Engineer: What is the target?

Analyst: A carrier domain-containing protein from Gammaproteobacteria, possibly just one domain of it. The site spans helices and adjoining loops, mixing acidic side chains with hydrophobic patches.

Engineer: Here is the target sequence: MGLDAVEFIISIEKHYSITLPDEDLEGLAVVGNFVVYVANACEMQNGNEIEFEEVYETVKCFLYRDFNIPANEINLKSHFVNDLGMG

The starting binder is this antibody Fv: VH: EVQLVESGGGLVQPGGSLRLSCAASGFTSKNYVIHWVRQAPGKGLEWVGAIVPSLGFTNYADSVKGRFTISADTSKNTAYLQMNSLRAEDTAVYYCARLWVYGRFFSLLYWGQGTLVTVSS VL: DIQMTQSPSSLSASVGDRVTITCRASQVIDRALAWYQQKPGKAPKLLIYAADNLQSGVPSRFSGSGSGTDFTLTISSLQPEDFATYYCQQGDRISMTFGQGTKVEIK

The predicted pose of the binder on its target:
């Protein structure tokens, strides 16, 4: 997992006050899988029901804000590294 | 109690079209993913596709891509499978099922009863 | 594309026998493996999730093991109600893949 991906994960963890262990992140390189995983983590860890749509918008917002990736280049099938360049 | 009920199966000629429905109830949130899984007579389970209804985002198996369209009406808690250009090999019982997530691992806990689609001359 | 290969495709066993079914993934899927039981005319029923976690209401004679690419479903003492077809499924991603199935017949 590249430095950009680590920084992104930390931002998501801080935003939602959750922990995303490295072991869980192996096969989550596709945006859609990550969104579903994060929403489930919010519910499991904090009892917070965060809608998939909100998590997806937050992911797109942070990718634009912190990594200059426009929202129109992001979809649920995007690979963080291969498609979005997060090395 | 989570329940899924498929409907709309029947007999159709090759090249024809049919629309299946999956009515869902007992959900406590809008956070769900609906999968379609089919089973040809005497054969195994084959994943067809999925929709995230709140996002309208879909995924399809290569075998149906371009011919099948999955959609949802969130106000009715119903997902749809529109099947076009049907072939004999599409003959199957079609199930809808709800994604279950444990950690990052995906499985299907809730299933409907299935609806039979027969594509025959 | 992740292929799931089950073995054997069918087996016959007596009540009380230990039954073992294997499933191999074409690539590493960690513990992202589920097992289903399906009886004739019925929808599949989830037995095991995340390789070795028993679903609520499933008898303790069922167990799962494995990680990576090789997985096993075990029935420690086969019962008459266990006559069914069993499927593995990779759950590493939303686009799922099933094994071809293993039919268990009671002698």
């Amino acid at each position: 997992m590249g430095l950009d991906a680590v920084e992104f994960i930390i931002s998501i963890e801080k935003h939602y006050s959750i922990t995303l262990p490295d072991e869980d992140l192996e096969g989550l390189a596709v945006v859609g899988n990550f969104v579903v995983y994060v929403a489930n983590a919010c519910e499991m860890q904090n009892g917070n029901e965060i809608e998939f749509e909100e998590v997806y918008e937050t992911v797109k917002c942070f990718l634009y804000r912190d990594f200059n990736i426009p929202a129109n280049e992001i979809n649920l099938k995007s690979h963080f590294v291969n498609d979005l360049g997060m090395g | 109690e989570v329940q899924l009920v498929e409907s709309g199966g029947g007999l159709v000629q090759p090249g024809g079209s049919l629309r299946l429905s999956c009515a869902a109830s007992g959900f406590t949130s809008k956070n769900y993913v609906i999968h379609w899984v089919r089973q040809a007579p005497g054969k195994g389970l084959e994943w067809v596709g999925a929709i995230v209804p709140s996002l309208g985002f879909t995924n399809y198996a290569d075998s149906v891509k371009g011919r099948f369209t999955i959609s949802a009406d969130t106000s009715k808690n119903t997902a749809y499978l529109q099947m076009n250009s049907l072939r004999a090999e599409d003959t199957a019982v079609y199930y809808c099922a709800r994604l279950w997530v444990y950690g990052r691992f995906f499985s299907l806990l809730y299933w409907g009863q299935g609806t039979l689609v027969t594509v025959s001359s | 594309d992740i292929q799931m290969t089950q073995s054997p495709s069918s087996l016959s066993a007596s009540v009380g026998d230990r039954v073992t079914i294997t499933c191999r993934a074409s690539q590493v899927i960690d513990r992202a493996l589920a097992w289903y039981q399906q009886k004739p005319g019925k929808a599949p029923k989830l037995l095991i999730y995340a390789a070795d976690n028993l679903q609520s209401g499933v008898p303790s004679r069922f167990s799962g093991s494995g990680s990576g690419t090789d997985f096993t479903l075990t029935i420690s003492s086969l019962q008459p109600e266990d006559f069914a077809t069993y499927y593995c499924q990779q759950g590493d991603r939303i686009s799922m893949t099933f094994g071809q199935g293993t039919k268990v017949e009671i002698k």

How should I read the results?

Analyst: All structures and outcomes are computed, with no experimental confirmation. Numbering runs sequentially along each chain, and residues without a heavy-chain or light-chain label are the target's. Each candidate is compared with the parent, the best design so far.

Engineer: Does heavy-chain V33Q/S54R make the binder stick better?

Analyst: No, predicted binding is worse. Both original residues only graze F52, with the serine also near E53. The candidate has no reliable pose, so neither swap can be singled out.

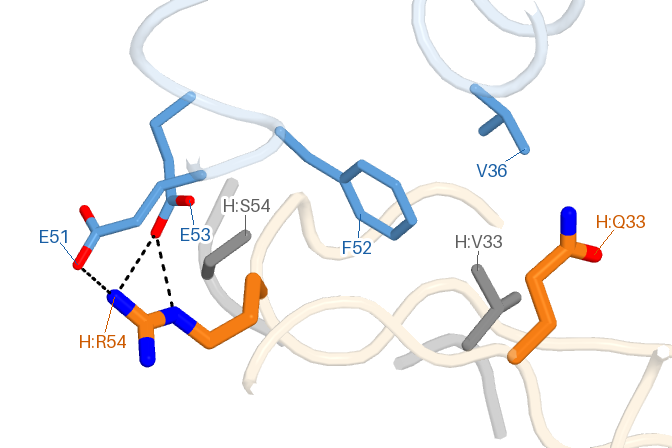
Heavy-chain V33Q/S54R near target F52 and E53, with old side chains gray, new ones orange and target residues blue. These views use one predicted model apiece and draw its polar contacts as dashes; the description keeps to bonds found in a majority of the models.

Engineer: Does heavy-chain S54R/F106M leave binding unchanged?

Analyst: No, predicted binding drops, with no dependable pose. The CDR-H3 phenylalanine that rests on V36 is gone. S54R features in both losses, though never alone, so it is only a suspect.

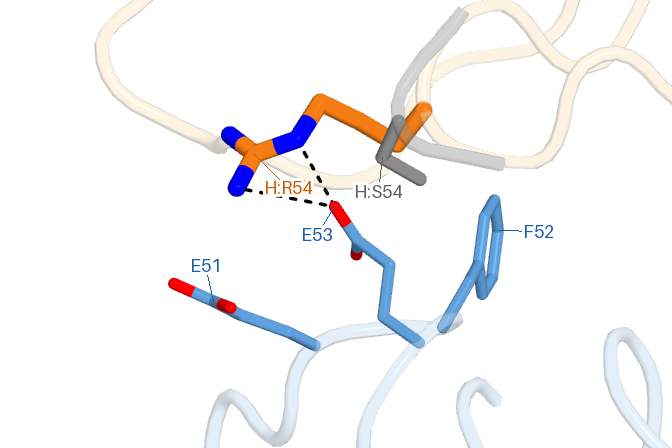
Heavy-chain S54R beside target E51, F52 and E53.

Engineer: How does heavy-chain F57Y stack up against the parent?

Analyst: Ahead in the predictions, so it becomes the parent. This CDR-H2 ring still lies against L76 and K77, and now also meets G32 and hydrogen-bonds to N33. The added hydroxyl probably supplies a polar partner without sacrificing packing.

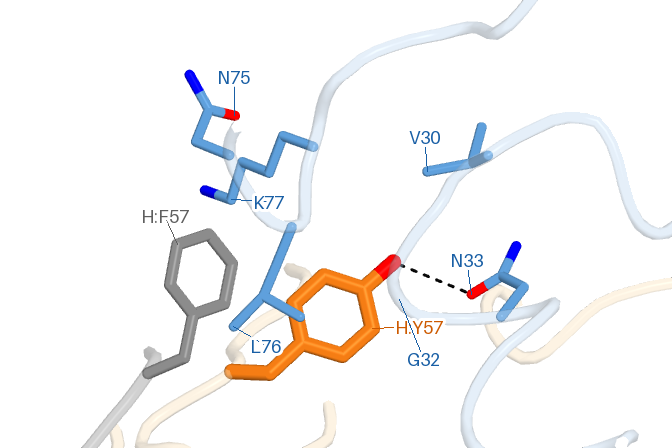
Heavy-chain F57Y among target G32, N33, L76 and K77.

Engineer: Would heavy-chain Y57D outcompete that parent?

Analyst: No, it is predicted to lose heavily. Aspartate forms a salt bridge with K77 and still touches L76, but gives up G32 and N33. A charge pair apparently cannot replace the ring's broad contact.

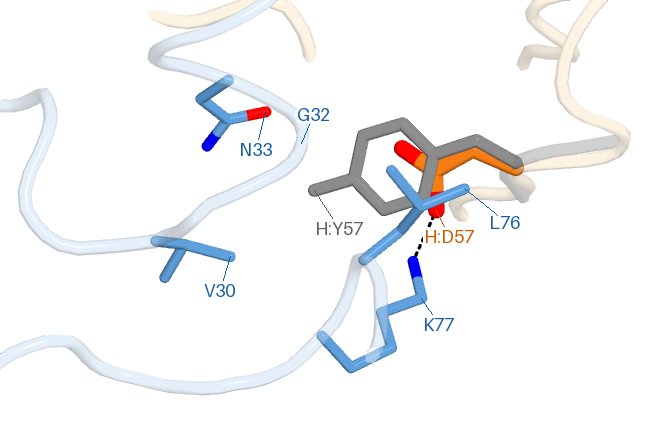
Heavy-chain Y57D near target N33, L76 and K77.

Engineer: Does heavy-chain Y32P/Y57D hold on as well as the parent?

Analyst: No, its modelled hold is far weaker, and its placement uncertain. Proline replaces a CDR-H1 tyrosine that only brushes F52. Y57D is already costly alone, so the proline's share is unknown.

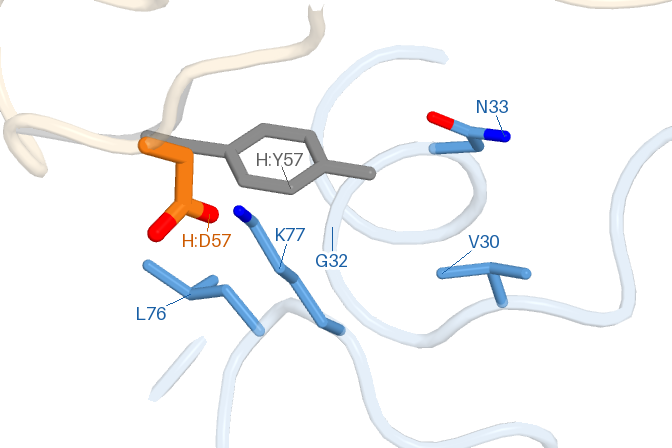
Heavy-chain Y57D near target L76 and K77, with the variant overlaid on the earlier pose.

Engineer: Does heavy-chain N31Y improve binding?

Analyst: No, predicted binding is much worse, with no trustworthy pose. This CDR-H1 asparagine hydrogen-bonds to the backbone of I50 and F52 while nestling against E51 and F52. A bulky ring probably cannot reproduce that close polar fit.

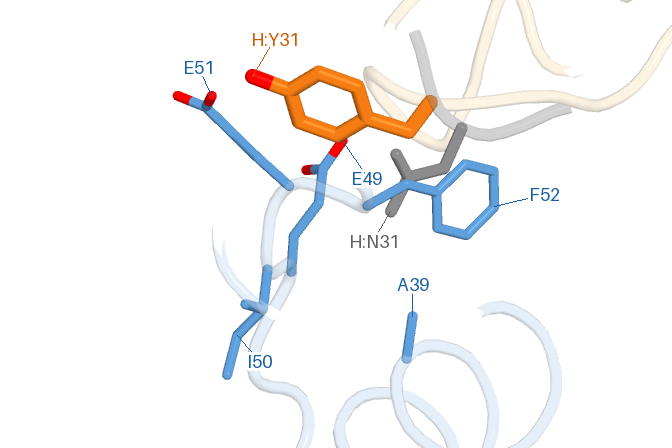
Heavy-chain N31Y beside target I50, E51 and F52.

Engineer: Is binding unchanged with heavy-chain L55I?

Analyst: No, computed binding falls sharply. The CDR-H2 leucine touches F52, E53, Y56 and L76, whereas isoleucine misses Y56. Both are equally large and hydrophobic, so shape seems to matter: isoleucine branches nearer the backbone.

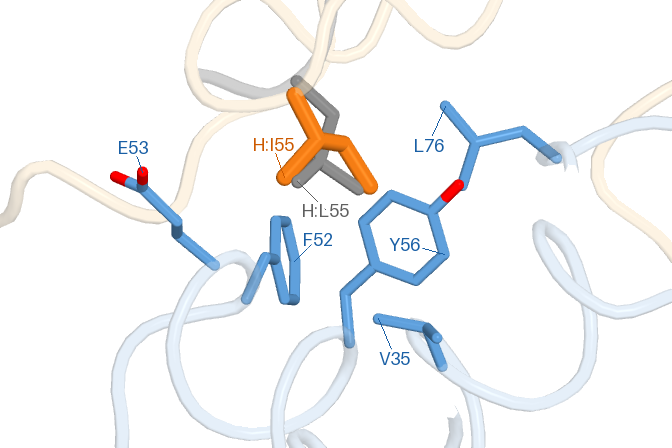
Heavy-chain L55I among target F52, E53, Y56 and L76.

Engineer: How does heavy-chain K30Y/L55R compare?

Analyst: Far behind in the predictions, without a settled pose. The lysine hardly reaches E51 in this parent. Putting arginine on the leucine's largely hydrophobic patch is a plausible cost, though the swaps cannot be separated.

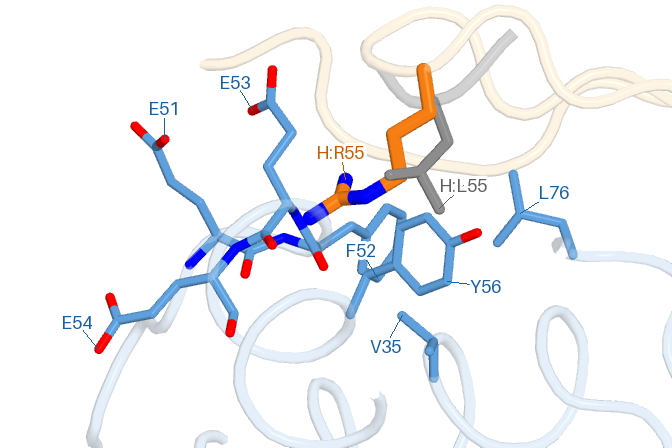
Heavy-chain L55R near target F52, Y56 and L76, with the variant overlaid on the earlier pose.

Engineer: Would heavy-chain V52F/G103W outcompete the parent?

Analyst: No, it is expected to lose badly, and no clear pose emerges. The valine sits against target F52, while the glycine skims Y37 and N40. Either large ring could crowd the interface.

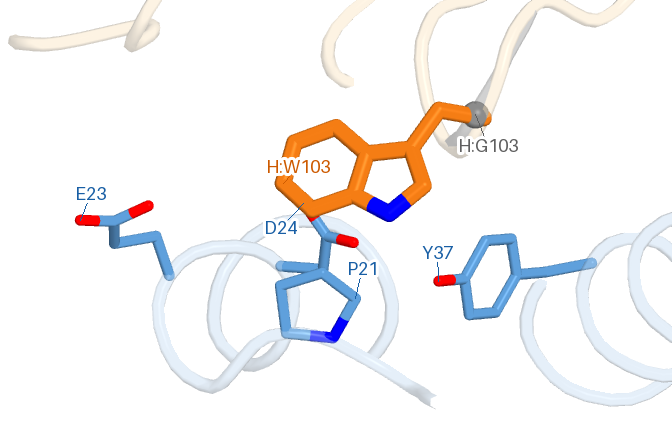
Heavy-chain G103W near target D24 and Y37, with the variant overlaid on the earlier pose.

Engineer: Does heavy-chain L55S hold on as well?

Analyst: No, the predicted hold is far weaker, with no reliable pose. Small, polar serine presumably cannot cover F52, Y56 and L76. Like isoleucine, it suggests this patch needs leucine's reach and shape.

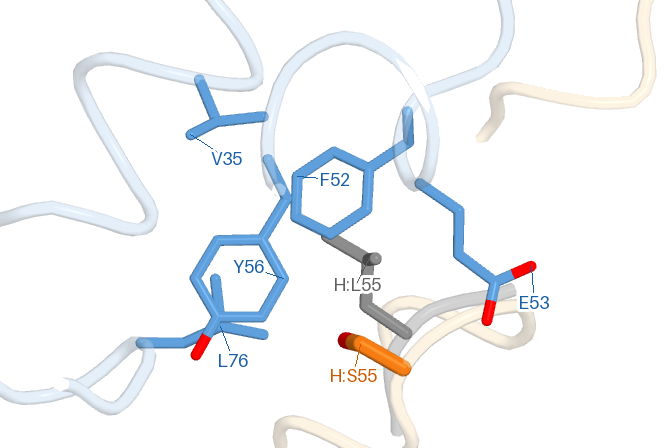
Heavy-chain L55S facing target F52, Y56 and L76.

Engineer: Does heavy-chain S29L/Y57V stick better?

Analyst: No, modelled binding is much worse and the pose unresolved. The swaps remove both the serine's hydrogen bond to E49 and the tyrosine's to N33, along with its ring. Either could matter.

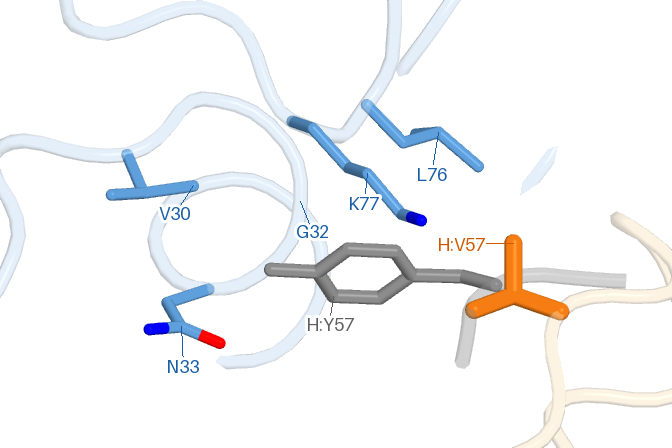
Heavy-chain Y57V near target N33, L76 and K77.

Engineer: Does heavy-chain V33F leave binding where it is?

Analyst: No, predicted binding falls steeply, with no convincing pose. In this parent the valine already rests on F52, so there may be no room for a ring.

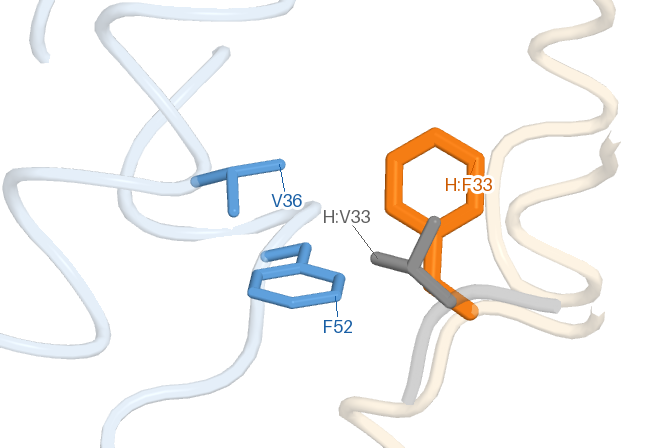
Heavy-chain V33F beside target V36 and F52.

Engineer: How does heavy-chain K30R with light-chain R93F stack up?

Analyst: Far ahead in the predictions, making it the new parent. Heavy-chain R30 forms a salt bridge with E51. In CDR-L3, an arginine that scarcely meets the target gives way to a ring lying on G32, N33 and V36, with a backbone hydrogen bond to N33.

Heavy-chain F106 gains contact with N33 and V36, and light-chain D92 with N33. Meanwhile heavy-chain Y57 lets go of G32 and N33, and heavy-chain L55 of F52. Covering that helix surface plausibly helps, but this candidate alone cannot divide the credit.

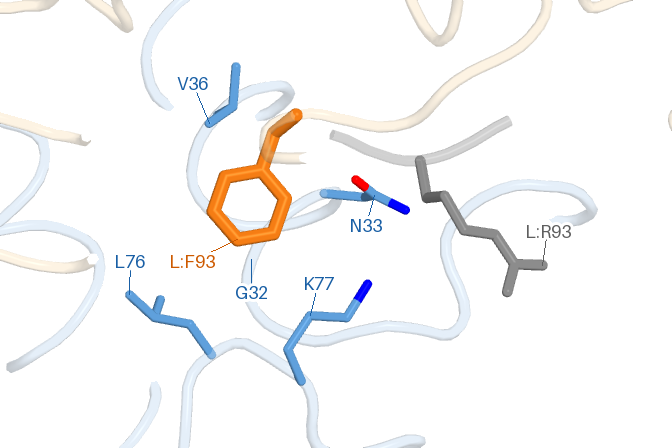
Light-chain R93F against target G32, N33 and V36, with the old binder overlaid on the new pose.

Engineer: Would heavy-chain N31F outcompete this parent?

Analyst: No, it is predicted to lose. The ring touches A39 but forfeits the backbone hydrogen bonds to I50 and F52. Heavy-chain S29 loses E49 and light-chain D92 loses N33 and K77, and new contacts elsewhere apparently do not compensate. As with tyrosine, bulk seems a poor substitute for asparagine's bonds.

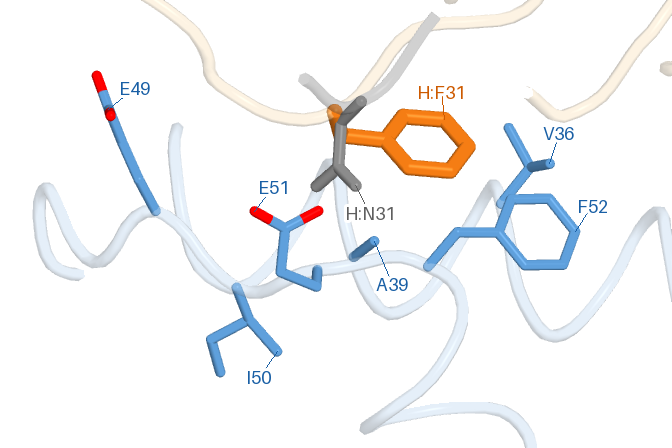
Heavy-chain N31F near target A39, I50 and F52.

Engineer: Does heavy-chain G103T with light-chain D92V hold on as well?

Analyst: No, its computed hold is far weaker. Threonine, like glycine, makes only glancing contact. Valine keeps N33 but loses the salt bridge with K77, which light-chain I94 also releases. That may contribute, though neither swap is isolated.

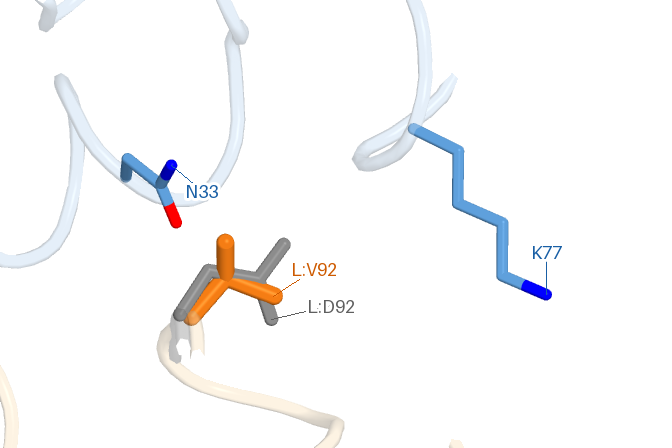
Light-chain D92V beside target N33 and K77.

Engineer: Does heavy-chain R30S improve binding?

Analyst: No, predicted binding stays roughly level, and the parent is kept. A hydrogen bond to E51 replaces the salt bridge, while K77 trades light-chain D92 and I94 for heavy-chain N59. Arginine thus looks dispensable, hinting that light-chain R93F supplies most of the earlier gain.

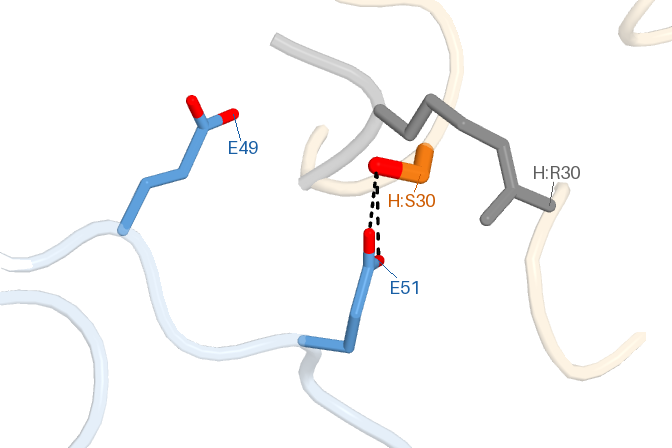
Heavy-chain R30S near target E49 and E51.

Engineer: Does light-chain F93D leave binding unchanged?

Analyst: No, predicted binding drops greatly. Aspartate hydrogen-bonds to N33 but loses the packing on G32, N33 and V36. CDR-H3 also sheds contacts with E23, L28 and N33, despite heavy-chain gains around F52 and E53. This surface seems to prefer a hydrophobic ring to a charge.

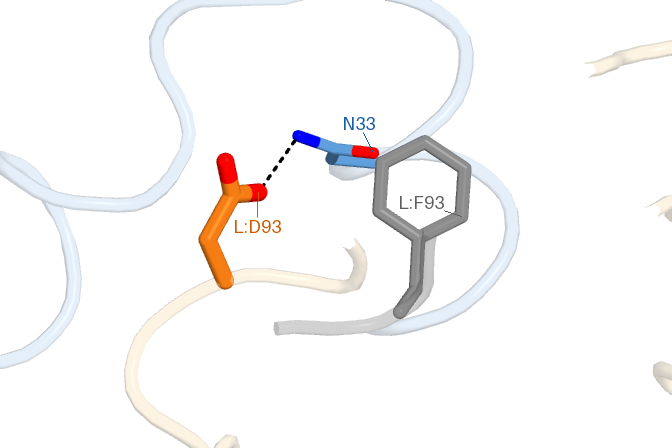
Light-chain F93D beside target N33, with the old binder overlaid on the new pose.

Engineer: How does heavy-chain Y32F compare?

Analyst: Roughly level in the predictions, so the parent stays. Either ring only brushes F52, and the hydroxyl appears to add little.

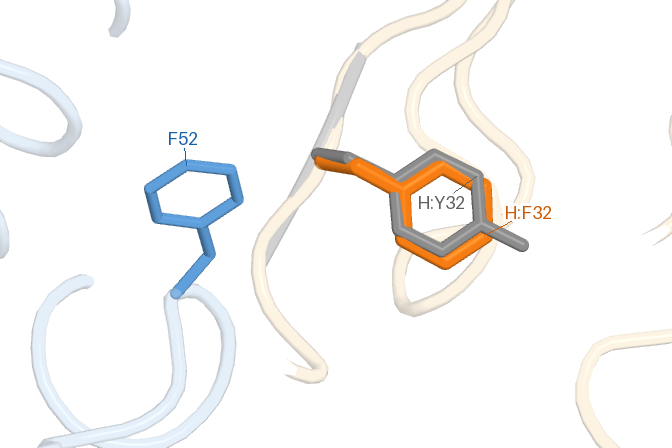
Heavy-chain Y32F near target F52.

Engineer: Which design is best overall?

Analyst: The one with heavy-chain K30R/F57Y and light-chain R93F. It is predicted to bind far better than the start, with a confidently modelled interface.

Its sequence is: VH: EVQLVESGGGLVQPGGSLRLSCAASGFTSRNYVIHWVRQAPGKGLEWVGAIVPSLGYTNYADSVKGRFTISADTSKNTAYLQMNSLRAEDTAVYYCARLWVYGRFFSLLYWGQGTLVTVSS VL: DIQMTQSPSSLSASVGDRVTITCRASQVIDRALAWYQQKPGKAPKLLIYAADNLQSGVPSRFSGSGSGTDFTLTISSLQPEDFATYYCQQGDFISMTFGQGTKVEIK

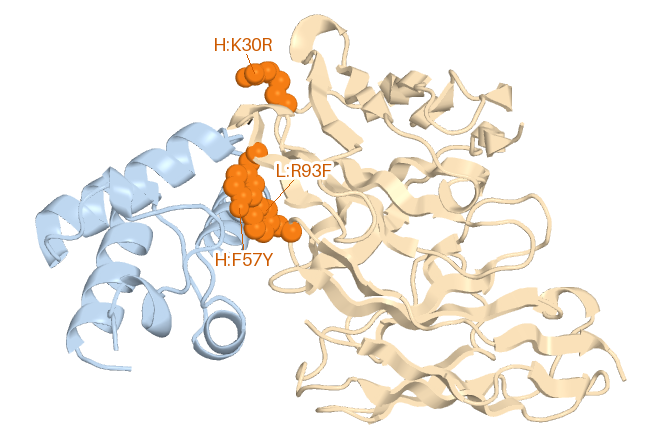
The final complex, with the target pale blue, the binder pale orange and side chains that differ from the start as orange spheres.

Engineer: What does this target want from a binder?

Analyst: The predictions favor aromatic rings at light-chain 93, over G32, N33 and V36, and at heavy-chain 57, preferably tyrosine, against L76 and K77. They favor asparagine at heavy-chain 31 for the backbone of I50 and F52, and leucine at heavy-chain 55 beside E53.

Supporting contacts, whose individual worth is unsettled, include heavy-chain S29 with E49, R104 with D24 and F106 with V36, plus light-chain D92 with K77. Heavy-chain 30 accepts arginine or serine facing E51, and heavy-chain 32 tyrosine or phenylalanine.

The predictions disfavor rings at heavy-chain 31 or 33, shortening or reshaping the leucine, and trading either key aromatic for aspartate, even when that offers a salt bridge or hydrogen bond.